# Tuning an antibody Fv against nucleoid-associated protein THTE_2680

The target is THTE_2680, a nucleoid-associated protein from Planctomycetota, and the sequence used may be just one domain of it.

Target sequence: MLKELAQLTALLRNAKDISEKLEGVMARLKEERIVGSAGGGLVKVEVDGLADPRRVTIEPALLKPEDKDLLEELLVGAMRDAIQKARERHMQLVTEFTGGLPLPGLDIFSKFLGTTE

Starting Fv: VH: EVQLQESGPSLVKPSQTLSLTCSVTGDSVSDSYWSWIRKFPGNKLEYMGYIDDDGSTYYHPSLKSRISITRDTSKNQYYLQLNSVTTEDTATYYCARLFLLYWGQGTSVTVSS VL: DIVLTQSPATLSVTPGDSVSLSCRASQSVNKNLHWYQQKSHESPRLLIKYTRFRNSGIPSRFSGSGSGTDFTLSINSVETEDFGMYFCQQLEELPWTFGGGTKLEIK

Here is the predicted structure of the unmutated complex.
């Protein structure tokens, strides 16, 4: 009875430690600012480490009616670039913060922590 | 309308410093990227470098030790300095804005003793 | 550095002909490629930006296509004012680089 309770207490303490580390990773990712771009910088999209959009910057020369299709293409490219960089940063930070701790289903936690659905 | 106009000497002696000015109208030099490009005899174009909206610079690696790009936002101008020139720096020099969408007229510079 | 190779070096045509100019990159530049025209004693004139988008004021006889490493500038029914030099320029990776040019001349 006492040995089983002590084992349960140790398990719960380890789970709390893992949860606190994951909260730390999320807090750090929200502080990150990551810029994706397209057209060599003509369109920029800034996201945080959770890929939450923060800012869009568009070169004013693109705001002509004849450049609508170009602008739309560059926006998609800049969004894709920003999201890709955010995912890369997410994985780097998770690996660094956990110290390589084996967390089964890390991709599942990534889904809940860094994406909508 | 964005317009750019180069100005400076047309003849420079070897070992001297080439100094060029780009005067900008229709936009602010504190916004976007502002570049220098040169065209050698024989129609070879070389991108030299830029100054961006926060004042940071990029220089072509082959020029890094002797190039400087600066700006004066109160005059709406930006500048090229190229130190220790040789006859190989003889070219037409252009200023240009943001991904080379707007080019100046160009200014011909000869380096000769 | 990304090398841009333009071919042919010279293209001799009669006004009214349709032509295609080639630009090949040593590595992918995605769609970050511009086309310029330069006539003697003039500054470069931007024709096509980002592979396929005509710059303001450029006649519809000019068009661009391609992606990655292979790009084409097409001129339908060349006019006498079109003779001169044409070059491509990549904006994918610094230093930005230019092709060696194609001279379009009257036959």
């Amino acid at each position: 009875m006492l040995k089983e309770l002590a084992q349960l207490t140790a398990l719960l303490r380890n789970a709390k430690d893992i949860s606190e580390k994951l909260e730390g990773v999320m807090a750090r990712l929200k502080e990150e600012r990551i810029v994706g771009s397209a057209g060599g910088g003509l369109v920029k999209v800034e996201v945080d480490g959770l890929a939450d959009p923060r800012r869009v910057t568009i070169e004013p020369a693109l705001l002509k009616p004849e450049d609508k299709d170009l602008l739309e293409e560059l926006l998609v490219g800049a969004m894709r670039d920003a999201i890709q960089k955010a995912r890369e940063r997410h994985m780097q930070l998770v690996t660094e913060f956990t110290g390589g701790l084996p967390l089964p289903g890390l991709d599942i936690f990534s889904k809940f922590l860094g994406t909508t659905e | 309308e964005v317009q750019l106009q180069e100005s400076g000497p047309s003849l420079v002696k070897p070992s001297q410093t080439l100094s060029l000015t780009c005067s900008v109208t229709g936009d602010s030099v504190s916004d976007s990227y502002w570049s220098w490009i040169r065209k050698f005899p024989g129609n070879k174009l070389e991108y030299m470098g830029y100054i961006d909206d926060d004042g940071s610079t990029y220089y072509h690696p082959s020029l890094k030790s002797r190039i400087s790009i600066t700006r004066d936002t109160s005059k709406n101008q930006y500048y090229l300095q190229l130190n220790s020139v040789t006859t190989e720096d003889t070219a037409t020099y252009y200023c240009a804005r943001l991904f080379l969408l707007y080019w100046g007229q160009g200014t011909s510079v000869t380096v000769s003793s | 550095d990304i090398v841009l190779t333009q071919s042919p070096a010279t293209l001799s045509v009669t006004p009214g002909d349709s032509v295609s100019l080639s630009c090949r990159a040593s590595q992918s530049v995605n769609k970050n490629l511009h086309w310029y025209q330069q006539k003697s004693h003039e500054s470069p004139r931007l024709l096509i930006k980002y592979t396929r988008f005509r710059n303001s004021g450029i006649p519809s006889r000019f068009s661009g296509s391609g992606s990655g490493t292979d790009f084409t500038l097409s001129i339908n029914s060349v006019e006498t004012e079109d003779f001169g030099m044409y070059f491509c320029q990549q904006l994918e990776e610094l230093p930005w680089t230019f092709g060696g040019g194609t001279k379009l001349e009257i036959k």

The site spans a G39–G41 loop, nearby strand residues including L42 and K44, the stretch from E59 to K64, and a helix carrying D69, L70 and E73. Target residues have no prefix, while H: and L: mark the heavy and light chains, each numbered sequentially. All structures and binding effects here come from computer modelling, not measurement.

Initially, H:F99 lies against G40, G41 and L42, and H:S32 hydrogen-bonds to E59. L:Y50 and L:F53 flank L70, while L:K49 pairs with D67 and L:R52 with E73. Each mutant is compared with the baseline, the best design so far.

## 1. H:L98M/H:F99Y

H:L98 has no persistent contact, and H:F99 covers G40–L42. Predicted affinity is essentially unchanged. The methionine reaches L42 and A61, and the tyrosine adds a hydrogen bond to the G40 backbone, perhaps only repaying the cost of desolvating its hydroxyl.

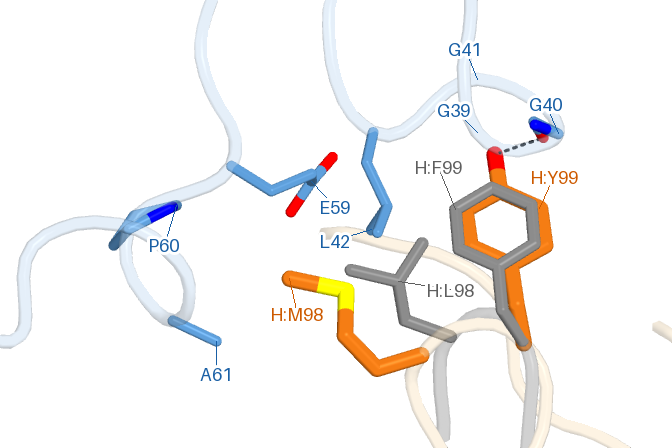
H:L98M/H:F99Y near G39–L42 and E59–A61, with old side chains gray, new ones orange and target residues blue. The close-ups each come from a single predicted structure, whose polar contacts are dashed; only those that persist from model to model count as bonds in the text.

## 2. H:F99L/L:L91N

H:F99 rests on the glycine loop, where L:L91 grazes G40. The mutant scores level with the baseline. Leucine keeps only the L42 contact and asparagine skims G39 and G40, so this pose seems to tolerate thinner coverage of the loop.

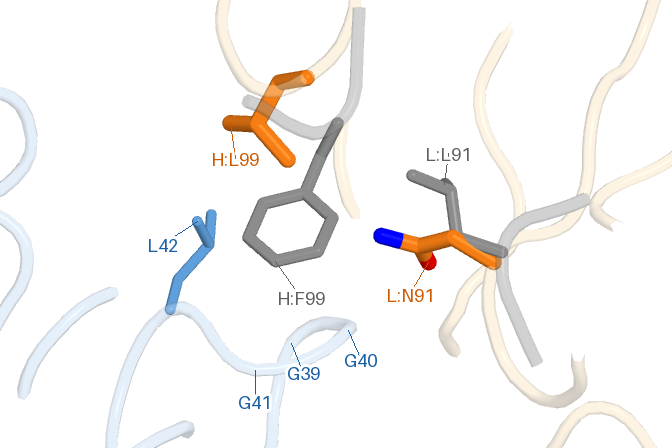
H:F99L/L:L91N beside G39–L42.

## 3. H:L98K/H:F99E

Charges replace the unengaged H:L98 and the ring over G40–L42. The result is a poorer predicted binder, with no reliable pose. Glutamate plausibly suits glycines and a leucine badly, though the lysine may share the blame.

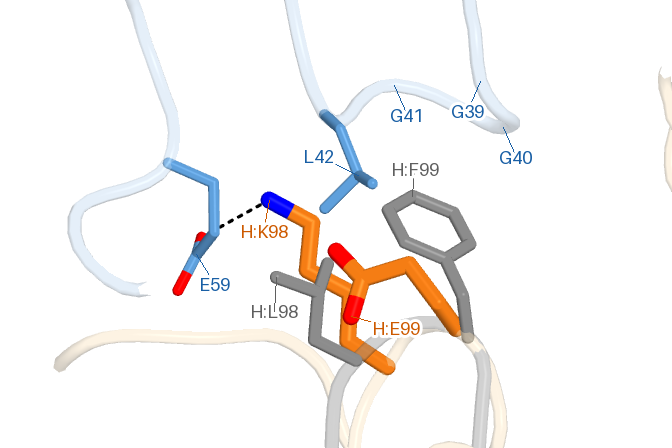
H:L98K/H:F99E near G39–L42 and E59.

## 4. H:L98M/L:F53Y

H:L98 is free of steady contacts, whereas L:F53 lies across D69, L70 and E73. The score hardly moves. Methionine brushes G40, and tyrosine keeps the ring's packing while hydrogen-bonding to E73 and the D69 backbone. These extra bonds bring no evident benefit here.

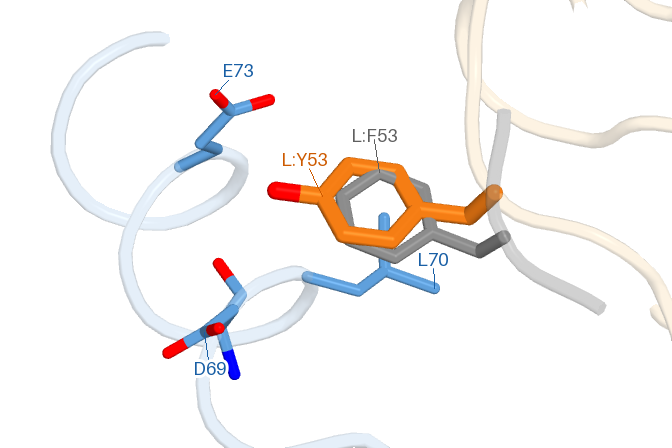
L:F53Y against D69, L70 and E73.

## 5. H:L100G

H:L100, in CDR-H3, makes no lasting contact with the target. Removing its side chain is predicted to stabilize the complex, and this becomes the baseline. Glycine makes no contact either, but H:D52 now pairs with K44, H:L101 meets E59, and L:S56 hydrogen-bonds to K64. Less bulk or more backbone freedom probably lets the Fv settle differently.

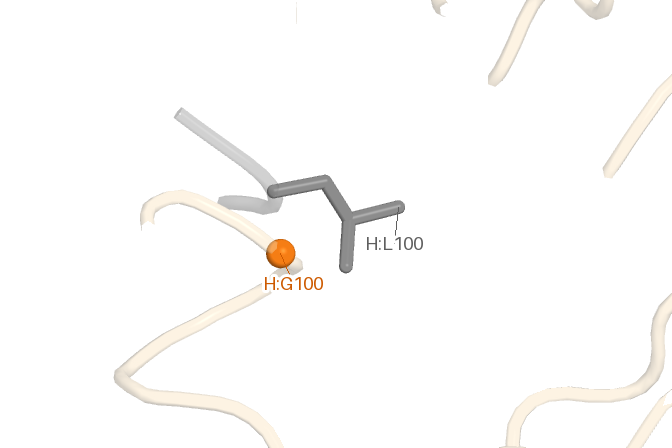
H:L100G, with no target residue near enough to draw.

## 6. H:F99L

In the new baseline, H:F99 contacts G40 and L42. Leucine is inferior by the score and yields no dependable pose. Mutant 2 tolerated it in another context, so the ring may matter more now that H:G100 is its neighbour.

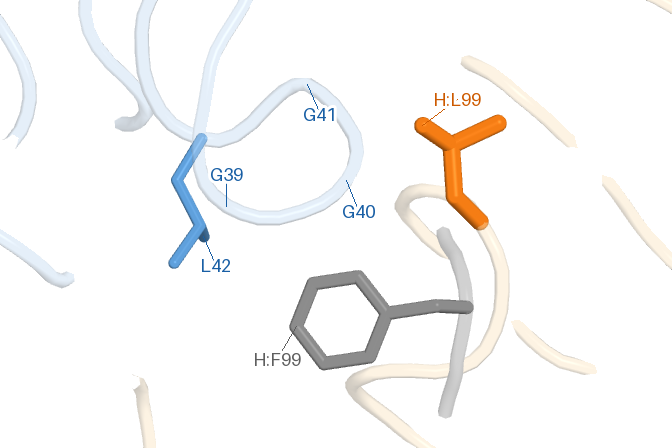
H:F99L overlaid on the baseline pose, beside G39–L42.

## 7. L:W96A

L:W96, in CDR-L3, sits against G40. Truncating it brings a large predicted loss, and the complex cannot be placed with confidence. Glycine exposes flat backbone that an indole covers well, and the tryptophan may also brace the heavy–light junction.

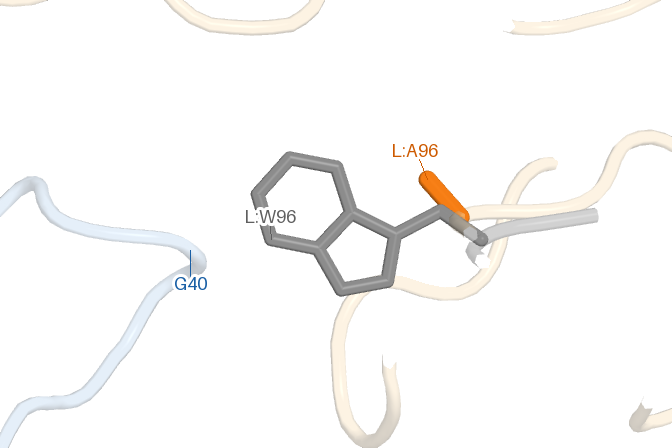
L:W96A next to G40.

## 8. L:N32R/L:L91F

L:N32 just reaches G39, and L:L91 presses on G40. Predicted affinity is lower, and the pose is uncertain. Two larger side chains may crowd the loop, but their effects cannot be separated.

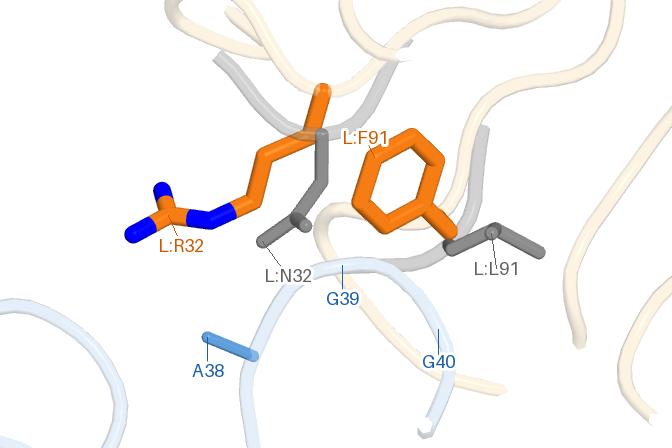
L:N32R/L:L91F around A38, G39 and G40.

## 9. L:F53H/L:L91N

L:F53 contacts D69, L70 and E73, while L:L91 meets G40. The pair is neutral by the score. Histidine stays on D69 and L70 and hydrogen-bonds to E73. Asparagine only skims the glycines, H:F99 leaves G40, and H:D27 approaches the like-charged E59. The new bond may offset these drawbacks.

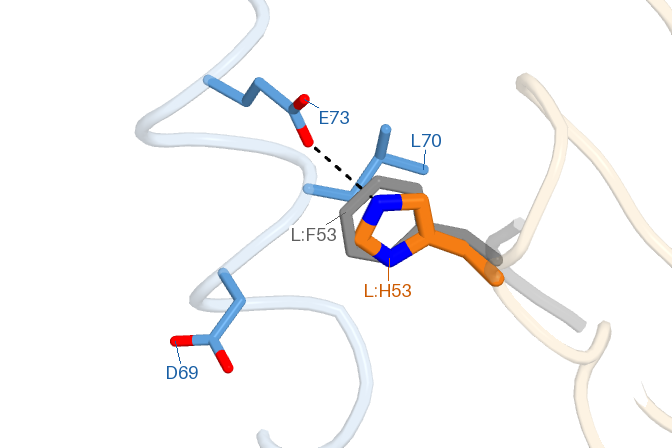
L:F53H against D69, L70 and E73.

## 10. H:D53Y/L:S56R

H:D53 has no regular contact, and L:S56 hydrogen-bonds to K64. This mutant is a far better predicted binder and takes over as baseline.

The mutated residues' own contacts do not explain why: tyrosine finds no steady partner, and arginine lies against K64 despite their shared charge. Elsewhere, L:K49 loses D67, but L:H34 packs against G39 and hydrogen-bonds to its backbone, and L:Y50 reaches A38. A closer fit around the loop is a plausible cause, though neither mutation can be credited alone.

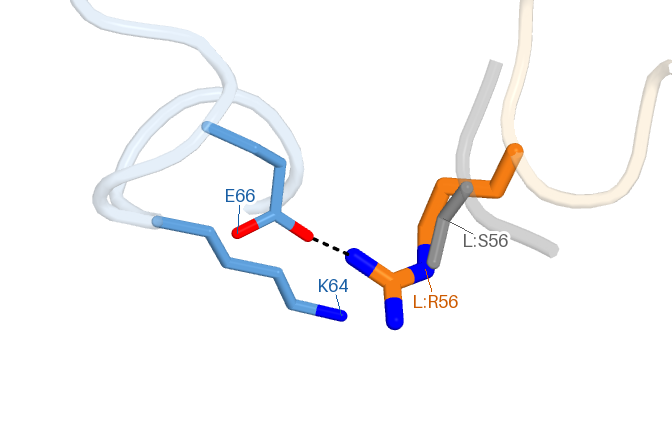
L:S56R near K64 and E66.

## 11. H:Y33S/L:L91N

H:Y33 hydrogen-bonds to the G40 backbone, and L:L91 now covers both G39 and G40. Predicted affinity is much lower. Serine loses contact and asparagine barely reaches the glycines. L:K49 regains D67, but H:F99 releases G40 and L:H34 releases G39, suggesting that the grip on the loop has loosened.

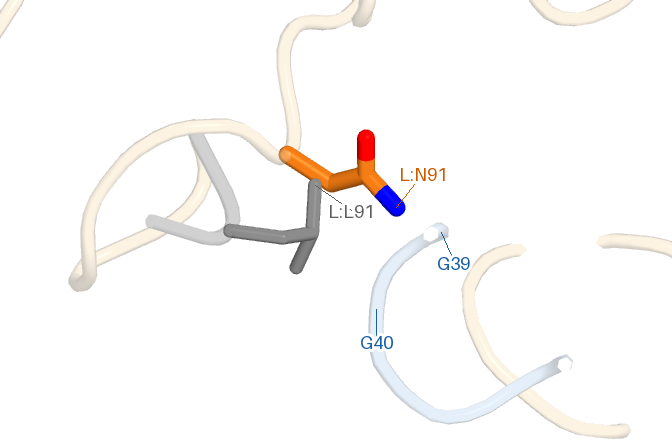
L:L91N beside G39 and G40.

## 12. L:L91N

This time only the leucine over G39 and G40 changes. The mutant is far inferior by the score, with no convincing pose, so this mutation could account for mutant 11 by itself. Asparagine was tolerated in mutants 2 and 9, but the closer fit now seems to depend on leucine's nonpolar surface.

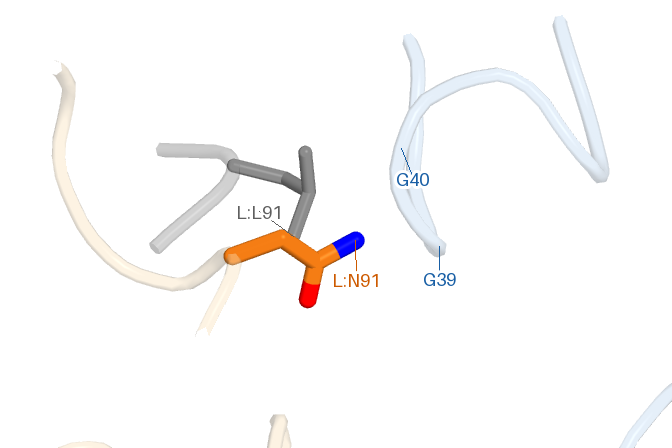
L:L91N alone, with G39 and G40.

## 13. H:L101E/L:L91N

H:L101 leans on E59, and L:L91 on the two glycines. The change is predicted to destabilize the complex. In a shifted pose, the asparagine and L:Y50 hydrogen-bond to the G39 backbone, and L:K49 recovers D67. However, the glutamate sits near the like-charged D67, H:F99 abandons G40 and L42, and L:K31 loses its salt bridge to E73. The new polar contacts apparently cannot compensate.

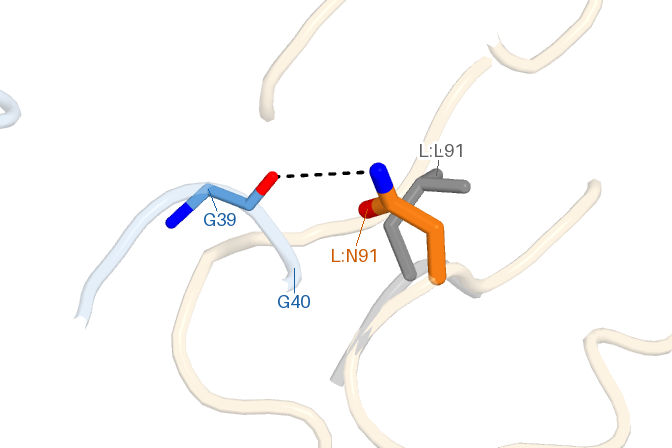
L:L91N near G39 and G40, with the baseline overlaid on the new pose.

## 14. H:L98N/L:F53M

H:L98 now contacts E59, and L:F53 still spans D69, L70 and E73. A large predicted loss follows, and no trustworthy pose emerges. Losing either the leucine's packing or the flat ring on the helix could be responsible.

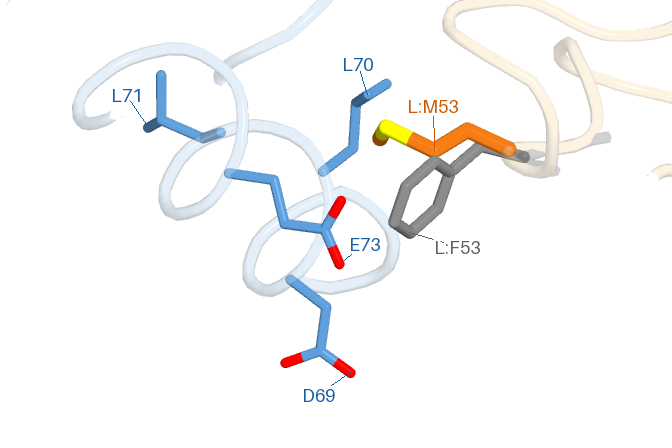
L:F53M overlaid on the baseline pose, near D69, L70, L71 and E73.

## 15. H:L98R/L:F53Y

The leucine on E59 and the phenylalanine on the helix change again. The mutant is a much poorer predicted binder. Yet arginine forms a salt bridge with E59 and a hydrogen bond to the G41 backbone, while tyrosine keeps its packing and bonds to E73. These contacts do not explain the loss, though burying a bulky, charged arginine may be costly.

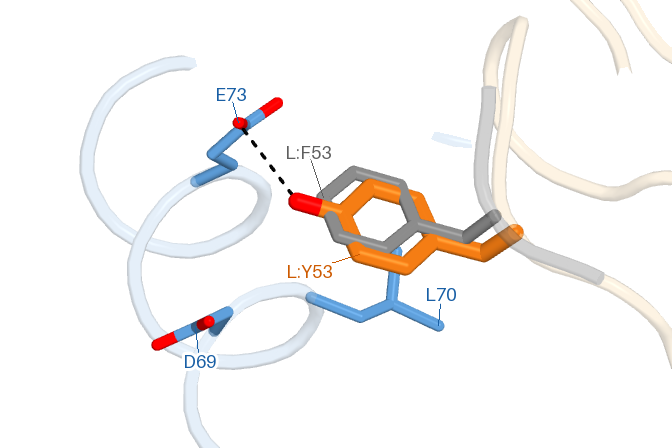
L:F53Y, paired with H:L98R, at D69, L70 and E73.

## 16. H:Y33S/L:F53Y

H:Y33 bonds to the G40 backbone, and L:F53 rests on D69, L70 and E73. The combination gives a predicted gain and becomes the baseline. Serine makes no steady contact, while tyrosine preserves the helix packing and hydrogen-bonds to E73.

That bond may help, but L:F53Y is never tested alone and was part of the neutral mutant 4. The result does suggest that H:Y33 is dispensable, and that arginine was the liability in mutant 15.

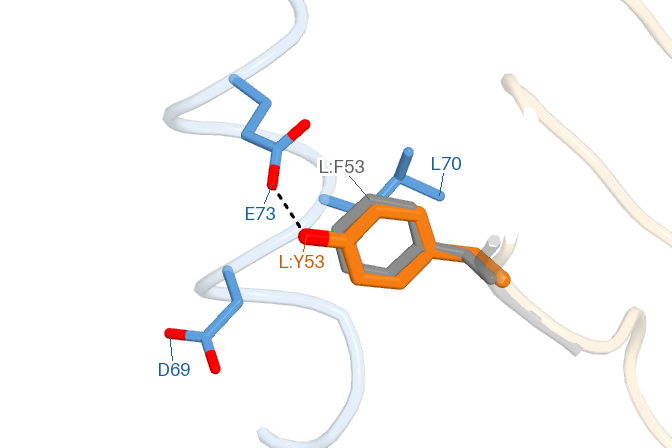
L:F53Y, paired with H:Y33S, at D69, L70 and E73.

## 17. H:L101Y/L:Y53H

H:L101 contacts E59, and L:Y53 covers the helix and bonds to E73. The mutations are predicted to destabilize the complex severely. The pose shifts, with H:Y101 packing against and hydrogen-bonding to D67. Histidine keeps the E73 bond but packs only on D69 and L70. The H:D52–K44, H:L98–E59 and H:F99–G39 contacts all disappear. Since mutant 9 tolerated this histidine, the bulkier H:Y101 is the likelier cause, although the background differs.

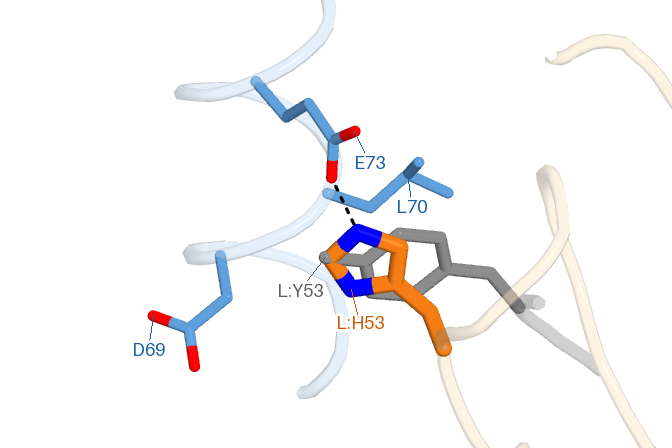
L:Y53H against D69, L70 and E73.

## What the target wants

The best design is mutant 16, carrying H:Y33S/H:D53Y/H:L100G/L:F53Y/L:S56R. It is far superior to the start by the score, and its modelled interface is moderately confident.

Final Fv: VH: EVQLQESGPSLVKPSQTLSLTCSVTGDSVSDSSWSWIRKFPGNKLEYMGYIDYDGSTYYHPSLKSRISITRDTSKNQYYLQLNSVTTEDTATYYCARLFGLYWGQGTSVTVSS VL: DIVLTQSPATLSVTPGDSVSLSCRASQSVNKNLHWYQQKSHESPRLLIKYTRYRNRGIPSRFSGSGSGTDFTLSINSVETEDFGMYFCQQLEELPWTFGGGTKLEIK

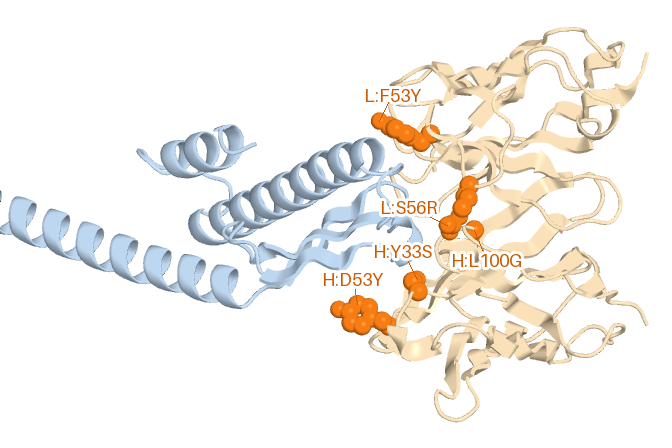
The final complex, with the target pale blue, the Fv pale orange and side chains that differ from the start as orange spheres.

Around the glycine loop, the predictions favor close aromatic and nonpolar cover from H:F99, L:W96, L:L91 and L:Y50, with L:N32 and L:H34 hydrogen-bonding to the G39 backbone. On the helix they favor a ring at L:53, with tyrosine in the best design, while L:K31 and L:R52 pair with E73.

In CDR-H3, they favor glycine at H:100 and leucines at H:98 and H:101, packed against E59 alongside the H:R97 salt bridge. H:D52 pairs with K44, H:Y53 hydrogen-bonds to R55 and L:R56 rests on K64, though none of these is tested singly.

The predictions argue against shrinking L:W96 or, once the fit is close, against shrinking H:F99 or making L:L91 polar. Every mutant adding a charge at H:98, H:99 or H:101 also scores lower. Extra hydrogen bonds or salt bridges are not enough in themselves, and preserving the packing around G39 and G40 appears to matter more.